# Fitting a nanobody to the strands of CsgC

A phenylalanine stood out on one strand of the curli assembly protein CsgC from Alcanivorax nanhaiticus. Its ring lay between two glutamates, with leucine and threonine on a neighboring strand, and a nanobody of 117 residues had been modeled against it. Every structure and outcome described here came from computation, not measurement.

Target sequence: MPAISDTPHCTLHILQDATDSLHRYQLALECKETGGHIRYELQVTRKGKSGTSQAGQSGTTMIDSDHLLLGNVKINLQAADTVLVTGMVRDADEQIIAEAFQEFSVQ

Starting nanobody: QVQLVESGGGLVQAGDSLRLSCAASGRTDSIFAMGWFRQAPGKERERVASIFWRSGSTDYADSVKGRFTISRDNAKRTLYLQMNTLKPEDTAVYYCAAYDRGGNQYWGQGTQVTVSS

Predicted starting complex, target first:
Amino acid sequence: MPAISDTPHCTLHILQDATDSLHRYQLALECKETGGHIRYELQVTRKGKSGTSQAGQSGTTMIDSDHLLLGNVKINLQAADTVLVTGMVRDADEQIIAEAFQEFSVQ
Amino acid sequence: QVQLVESGGGLVQAGDSLRLSCAASGRTDSIFAMGWFRQAPGKERERVASIFWRSGSTDYADSVKGRFTISRDNAKRTLYLQMNTLKPEDTAVYYCAAYDRGGNQYWGQGTQVTVSS
């Protein structure tokens, strides 16, 4: 019988945009098949001159499109701040079906 | 604290292969991902490849896809980068990085890779 320990079903990307000092982070989930309930977590960790702060969102939804936007975290950043963004998506059985992380530096 | 020590860099000719290793020690139980970065003189540091520690899911920069392979050995707490078909533009200092769930990142000292034409 085949092992099903590493069967990727979806791809997760971290989206970022900014207006002045306000930066927005979202997850983009692309799946080969639709359907099914998921739980997502989006975590943003800022490190700067004044210290570290974290902001996050989590939620549940159904995969009803081949391109799904998840979360919407907005945070004000200062020059020289660094940001680590992580995303994770689990299915109804709590199995991780997609995950991503990305570093950002503020110019 | 997490300590990372890279090894395996060197001088090679275009077309050669090279394998980098990164040994992780210290408080590694909260590490969720590791990766390789590189920086050539006068250029910004760029991500080369990353891997999620438990799932083994990988991601690669477009410039190295099909040529480089990241892997890990959880028992040895060691990260690898197999670099095949090396090109002069791969010349850089290669850094190992680790990420914990608290948002901390840890860096090794770097290992020089030089690819002559």

Numbering runs sequentially along each chain rather than by an antibody scheme. Mutated residues always belong to the nanobody, and their contact partners to the target.

At the start, the nanobody's Phe32, Ala33, Ser50, Phe52 and Tyr99 surrounded that ring, the target's Phe101. A script chose the mutations, and each round was compared with the working design, the best up to that point.

## Round 1: leucine in place of Phe52, tryptophan in place of Arg101, histidine in place of Gly103

In CDR2, Phe52 had rested on the target's Glu99, Ala100 and Phe101. In CDR3, Arg101 had only grazed Gln54, and Gly103 had skimmed Thr45, Lys47 and Leu84. The modeled complex suggested that the three mutations greatly tightened binding, and all were carried forward.

Leu52 retained Glu99 and Phe101. Trp101 spread across Thr86, Gly87, Met88, Ile96 and Glu99, while His103 lay against Gln43, Val44, Thr45, Leu84 and Thr86, hydrogen-bonding to both threonines. The pose shifted: the nanobody's Arg54 reached Ile96 and Ile97, and its Asn104 lost a hydrogen bond to Lys47. The new rings probably covered underused surface, though no single mutation could be credited.

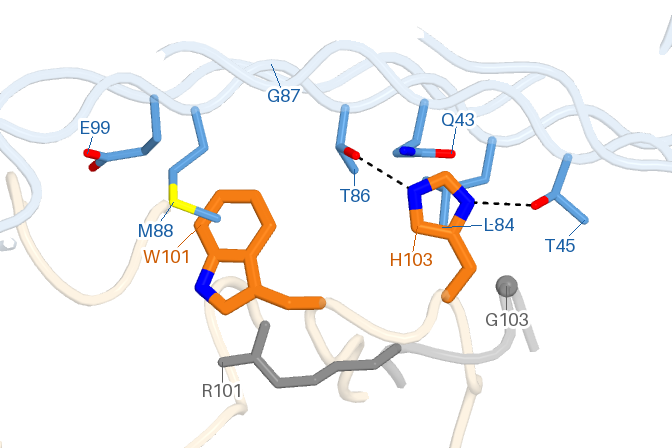
Histidine in place of Gly103 and tryptophan in place of Arg101 near target Thr45, Thr86 and Met88, with old side chains gray, new ones orange and target residues blue. Throughout, dashed lines are the polar contacts of just the one model drawn; the text counts only contacts that most of the models share.

## Round 2: tyrosine in place of Leu52

Leu52 had touched the target's Glu99 and Phe101. In silico, affinity declined steeply. Tyrosine added contact with Ala100 and a hydrogen bond to the Phe101 backbone, but the nanobody's Arg54 lost Ile97 and its Tyr99 lost Glu103. The larger ring seemingly gained locally by displacing contacts elsewhere.

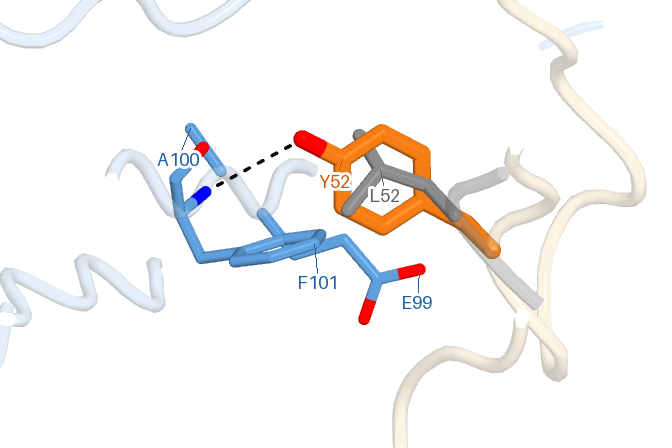
Tyrosine in place of Leu52, beside target Glu99, Ala100 and Phe101.

## Round 3: aspartate in place of Ser50, arginine in place of Leu52, proline in place of Arg54

Within CDR2, Ser50 had brushed the target's Phe101, beside Leu52. Arg54 had lain along Ile96, Ile97 and Glu99, hydrogen-bonding to the Ile97 backbone and forming a salt bridge with Glu99. This variant was expected to bind far less tightly than the working design, and no reliable complex emerged. New charges near a nonpolar ring or the missing arginine could have been responsible.

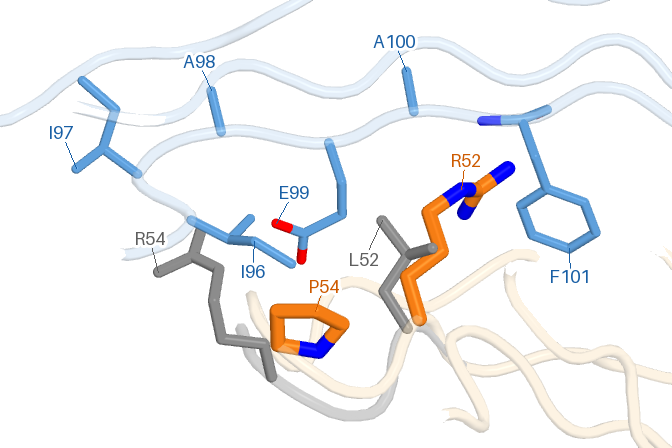
Proline in place of Arg54 and arginine in place of Leu52, overlaid on the earlier pose near target Ile97, Glu99 and Phe101.

## Round 4: lysine in place of Leu52, tyrosine in place of Arg54, leucine in place of Gly102

Leu52 and Arg54 had shared the target's Glu99, while Gly102 in CDR3 had scarcely met Gln54. The predicted verdict was a heavy loss, with the nanobody's placement uncertain. Lysine evidently did not make up for the departed positive charge, although the three effects were inseparable.

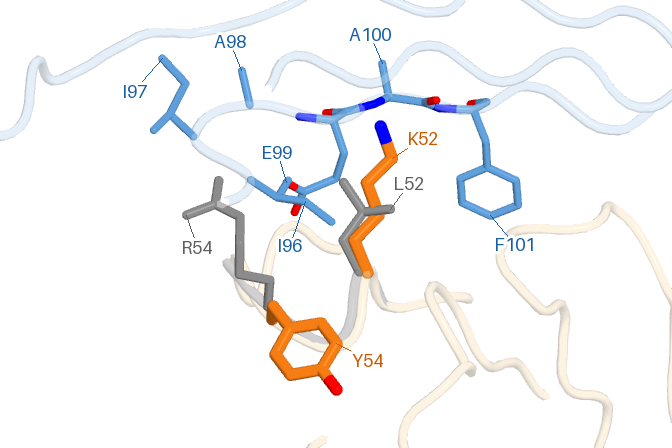
Tyrosine in place of Arg54 and lysine in place of Leu52, overlaid on the earlier pose near target Ile97, Glu99 and Phe101.

## Round 5: phenylalanine in place of Leu52, tyrosine in place of Trp101, glycine in place of His103

Leu52 had touched the target's Phe101, Trp101 the patch around Met88, and His103 both threonines. The computed effect on binding was strongly unfavorable, and no dependable pose remained. Shrinking both CDR3 side chains plausibly uncovered much of the strand surface.

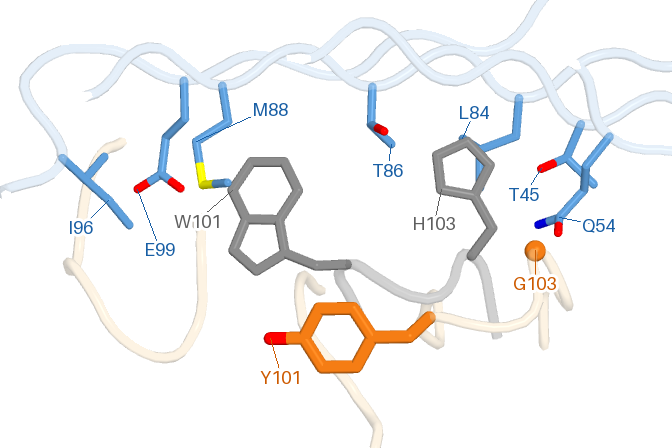
Glycine in place of His103 and tyrosine in place of Trp101, near target Thr45, Thr86 and Met88.

## Round 6: phenylalanine in place of Ser55, phenylalanine in place of Tyr99, leucine in place of Gly102

Ser55 in CDR2 had hydrogen-bonded to the target's Glu99. Tyr99 in CDR3 had contacted Leu84, Phe101 and Glu103, and Gly102 had grazed Gln54. Modeling suggested much looser binding and gave no trustworthy arrangement. Two hydroxyls had disappeared beside glutamates, a possible cost, though added bulk might also have mattered.

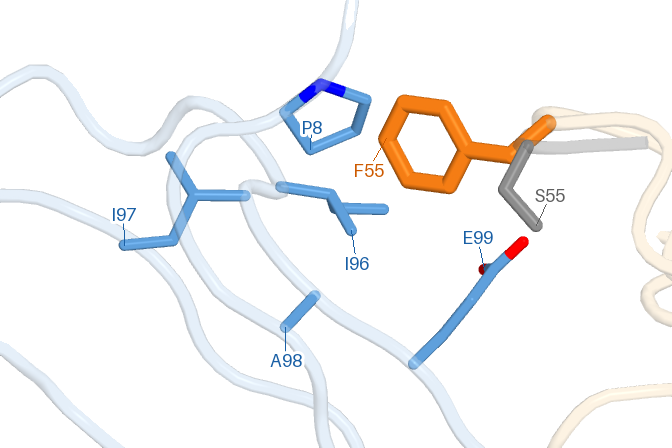
Phenylalanine in place of Ser55, near target Ile96, Ile97 and Glu99.

## Round 7: valine in place of Phe32, arginine in place of Trp101, glycine in place of His103

Phe32 in CDR1 had spanned the target's Thr86 and Phe101, and both Trp101 and His103 had also touched Thr86. Computed affinity fell sharply, leaving the binding mode unresolved. Removing three rings around one threonine probably stripped the center of the interface.

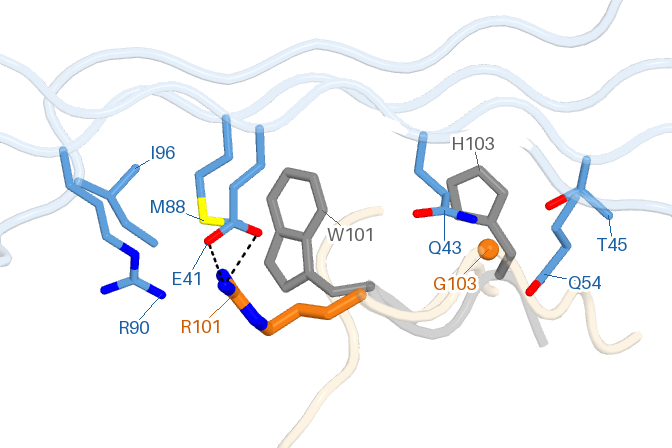
Arginine in place of Trp101 and glycine in place of His103, near target Gln43, Thr45 and Met88.

## Round 8: glutamine in place of Arg54

Arg54 had joined the target's Ile96, Ile97 and Glu99. Taken alone, the mutation was predicted to weaken binding greatly. Glutamine hydrogen-bonded to the Ala3 backbone and, through its own backbone, to Glu99, but the salt bridge and isoleucine contacts vanished. Neutral hydrogen bonds apparently could not replace arginine's charge and reach.

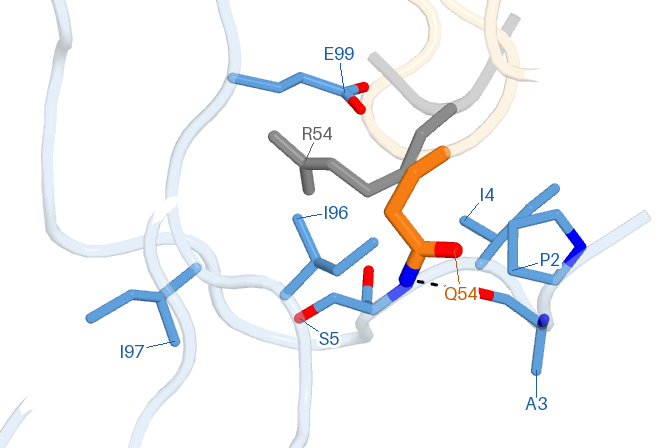
Glutamine in place of Arg54, near target Ala3, Ile97 and Glu99.

## Round 9: leucine in place of Phe32, glycine in place of Ser50, leucine in place of His103

Phe32 and, marginally, Ser50 had met the target's Phe101, while His103 had bonded to Thr45 and Thr86. The model returned a large loss and no convincing complex. Leucine could offer neither an aromatic face nor side-chain hydrogen bonds, and either absence might have counted.

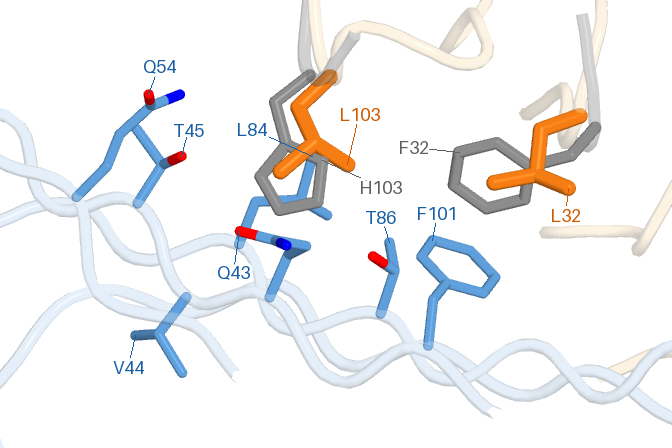
Leucine in place of both His103 and Phe32, overlaid on the earlier pose near target Thr45, Thr86 and Phe101.

## Round 10: threonine in place of His103

His103 had bridged two target strands, from Gln43, Val44 and Thr45 to Leu84 and Thr86. The predicted effect was severely unfavorable, and the nanobody could not be placed with confidence. Threonine could form hydrogen bonds but was probably too short to span both strands.

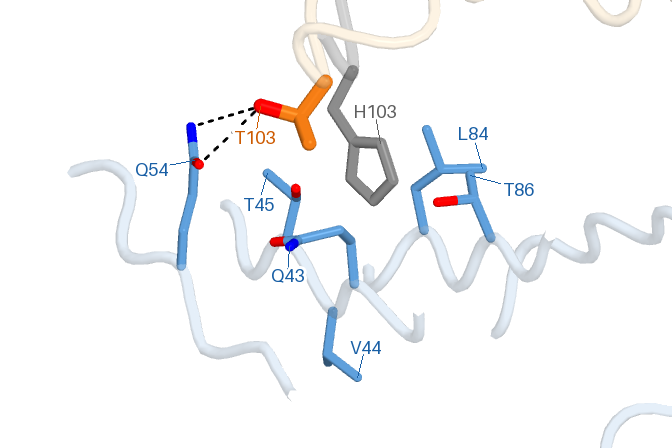
Threonine in place of His103, near target Thr45, Leu84 and Thr86.

## Round 11: threonine in place of Arg54

Arg54 had paired with the target's Glu99 and lain against two isoleucines. The modeled complex pointed to far weaker binding. Threonine made only glancing contact with Glu99, which, like the glutamine result, suggested a need for length and positive charge.

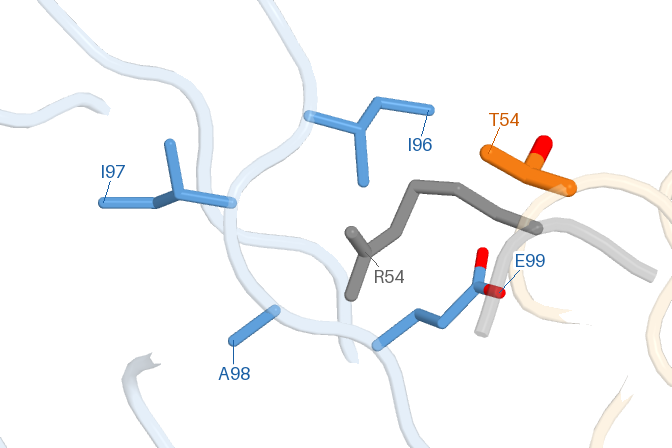
Threonine in place of Arg54, near target Ile96, Ile97 and Glu99.

## Round 12: valine in place of Phe32, phenylalanine in place of Leu52, arginine in place of Trp101

Phe32 and Leu52 had flanked the target's Phe101, and Trp101 had covered Met88 and Ile96. In silico, affinity dropped far below that of the working design, without a credible pose. Keeping His103 was thus not enough, perhaps because too much nonpolar packing had gone.

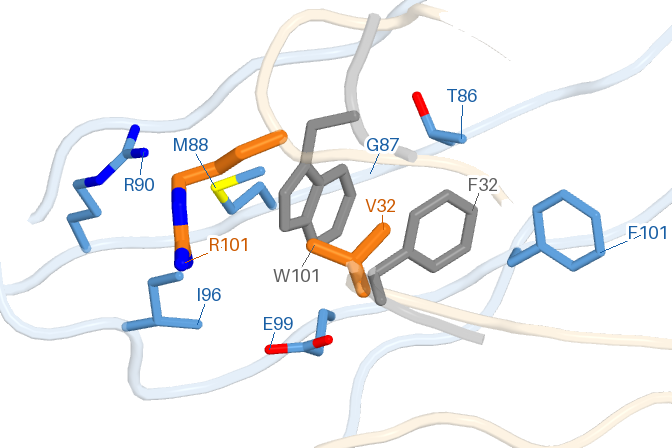
Arginine in place of Trp101 and valine in place of Phe32, near target Thr86, Met88 and Phe101.

## Round 13: valine in place of Leu52

Leu52 had sat against the target's Glu99 and Phe101. On its own, this mutation was expected to tighten binding, and the variant became the working design. Valine touched the same two residues, so those contacts did not explain the gain. Given the tyrosine result, a compact side chain may have let its neighbors settle better.

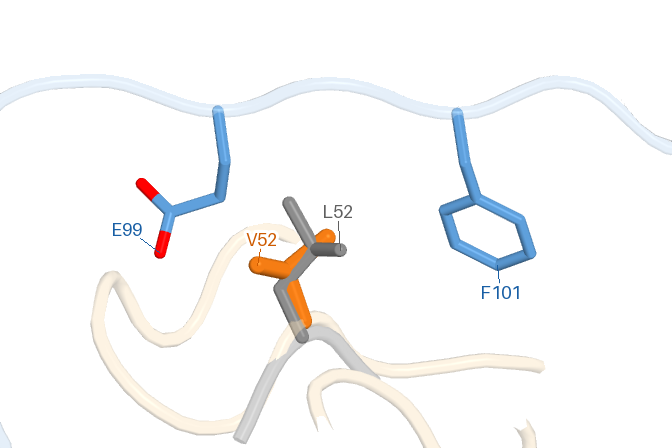
Valine in place of Leu52, beside target Glu99 and Phe101.

## Round 14: valine in place of Ile31

Ile31 in CDR1 had touched the target's Met1. The computed verdict was roughly neutral, and isoleucine stayed. Valine kept the contact, suggesting that the extra methyl group mattered little at this flexible terminus.

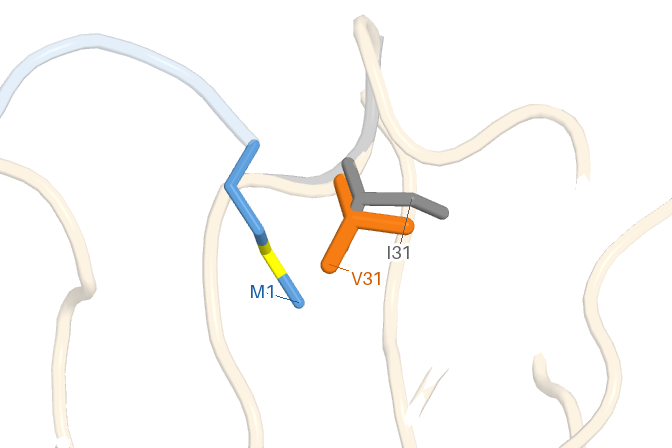
Valine in place of Ile31, beside target Met1.

## Round 15: glycine in place of His103

His103 had contacted both strands and hydrogen-bonded to the target's Thr45 and Thr86. Restoring the original glycine was strongly unfavorable for predicted binding, and left no well-defined complex. This isolated reversal implied that the working design depended on the histidine side chain.

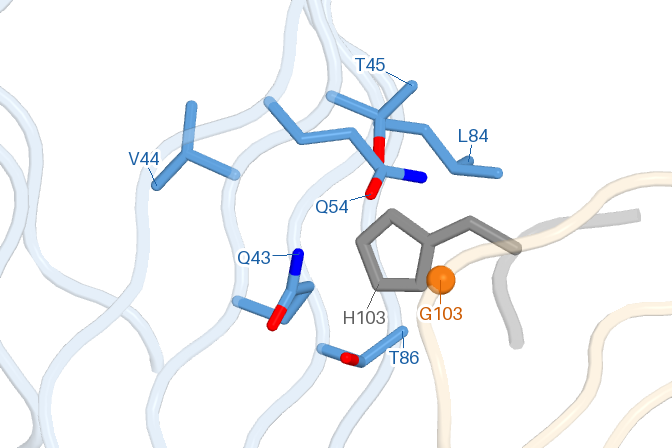
Glycine in place of His103, near target Thr45, Leu84 and Thr86.

## Round 16: phenylalanine in place of Tyr99

Tyr99 had rested on the target's Leu84, Phe101 and Glu103, and by now also hydrogen-bonded to Glu103. Modeling indicated that binding loosened drastically, with the pose in doubt. Only a hydroxyl had been removed, so its bond to the glutamate was the likeliest explanation.

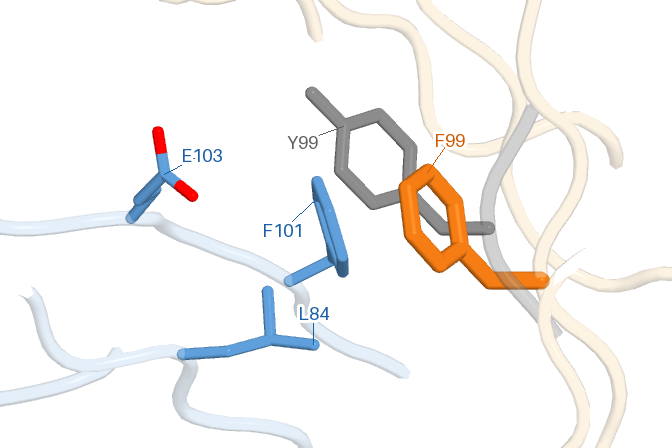
Phenylalanine in place of Tyr99, near target Leu84, Phe101 and Glu103.

## Round 17: tyrosine in place of Trp101

Trp101 had covered the target's Thr86, Met88, Ile96 and Glu99. Calculated affinity declined substantially. Tyrosine reached only Met88. The nanobody's Asp29, Phe32 and Phe37 found new contacts with Met1, Glu99 and Glu103 respectively, but its Arg54 lost Ile97 and its Tyr99 lost packing against Glu103. A single ring seemed too narrow for the patch that the indole had spanned.

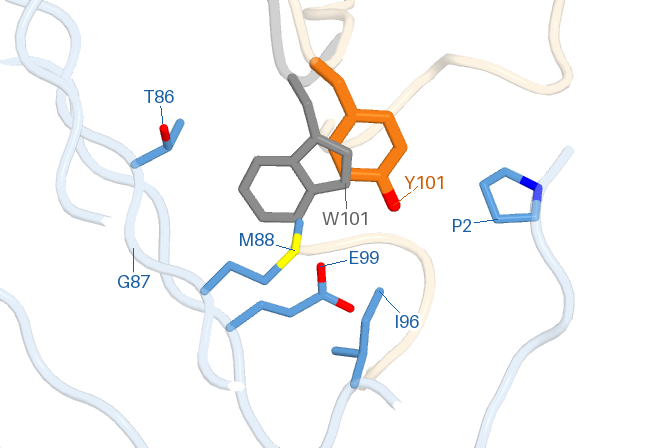
Tyrosine in place of Trp101, near target Thr86, Met88 and Ile96.

## Round 18: valine in place of Ile31, glycine in place of Ser55, glutamine in place of Tyr99

Ile31 had touched the target's Met1, Ser55 had grazed Ser5 and Glu99, and Tyr99 had joined Leu84, Phe101 and Glu103. The variant was predicted to bind much less tightly and had no secure placement. Since Val31 alone had been neutral, suspicion fell chiefly on losing the tyrosine, though Gly55 could have contributed.

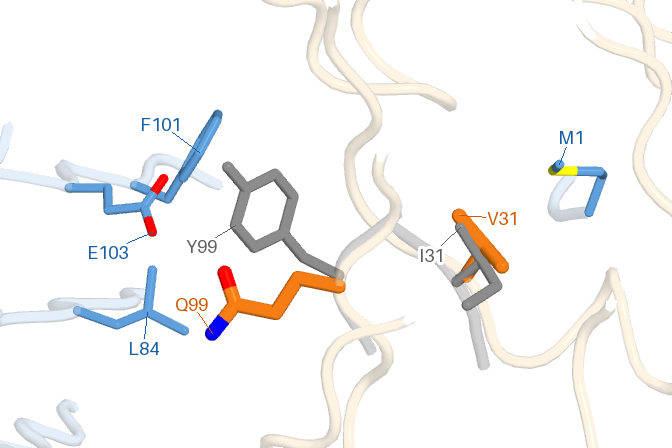
Glutamine in place of Tyr99 and valine in place of Ile31, overlaid on the earlier pose near target Met1, Phe101 and Glu103.

## What the target favored

The best design came from round 13, with valine in place of Phe52, tryptophan in place of Arg101 and histidine in place of Gly103. Its interface was confidently modeled, and its predicted binding was far better than at the start.

Final nanobody: QVQLVESGGGLVQAGDSLRLSCAASGRTDSIFAMGWFRQAPGKERERVASIVWRSGSTDYADSVKGRFTISRDNAKRTLYLQMNTLKPEDTAVYYCAAYDWGHNQYWGQGTQVTVSS

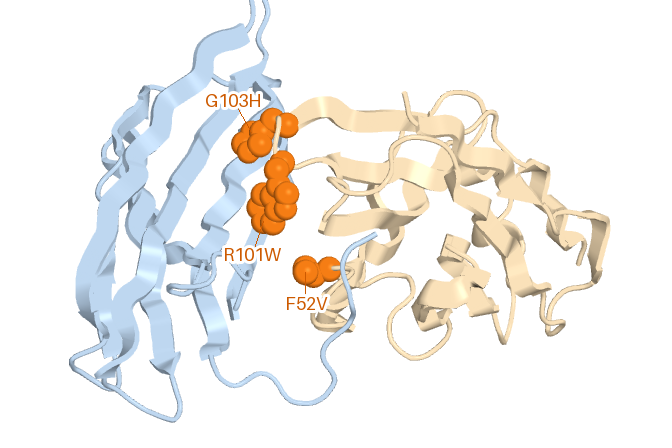
The final complex, with the target pale blue, the nanobody pale orange and side chains differing from the start as orange spheres.

The predictions favored four nanobody residues in particular: His103, a polar ring bridging the target's Thr45 and Thr86; Trp101, a broad ring across Met88 and Ile96; Tyr99, with its hydroxyl toward Glu103; and Arg54, long and positive, reaching Ile97 and Glu99. Beside the target's Phe101, they preferred compact, nonpolar valine at position 52. The nanobody's Phe32 also lay on that ring but was never mutated alone.

At the periphery, the nanobody's Thr28, Ile31, Trp53 and framework Arg72, Asn74 and Arg77 met the target's N-terminal residues, and position 31 tolerated valine. The predictions argued against tyrosine at 52, shorter neutral residues at 54, losing the hydroxyl at 99, and smaller side chains at 101 or 103.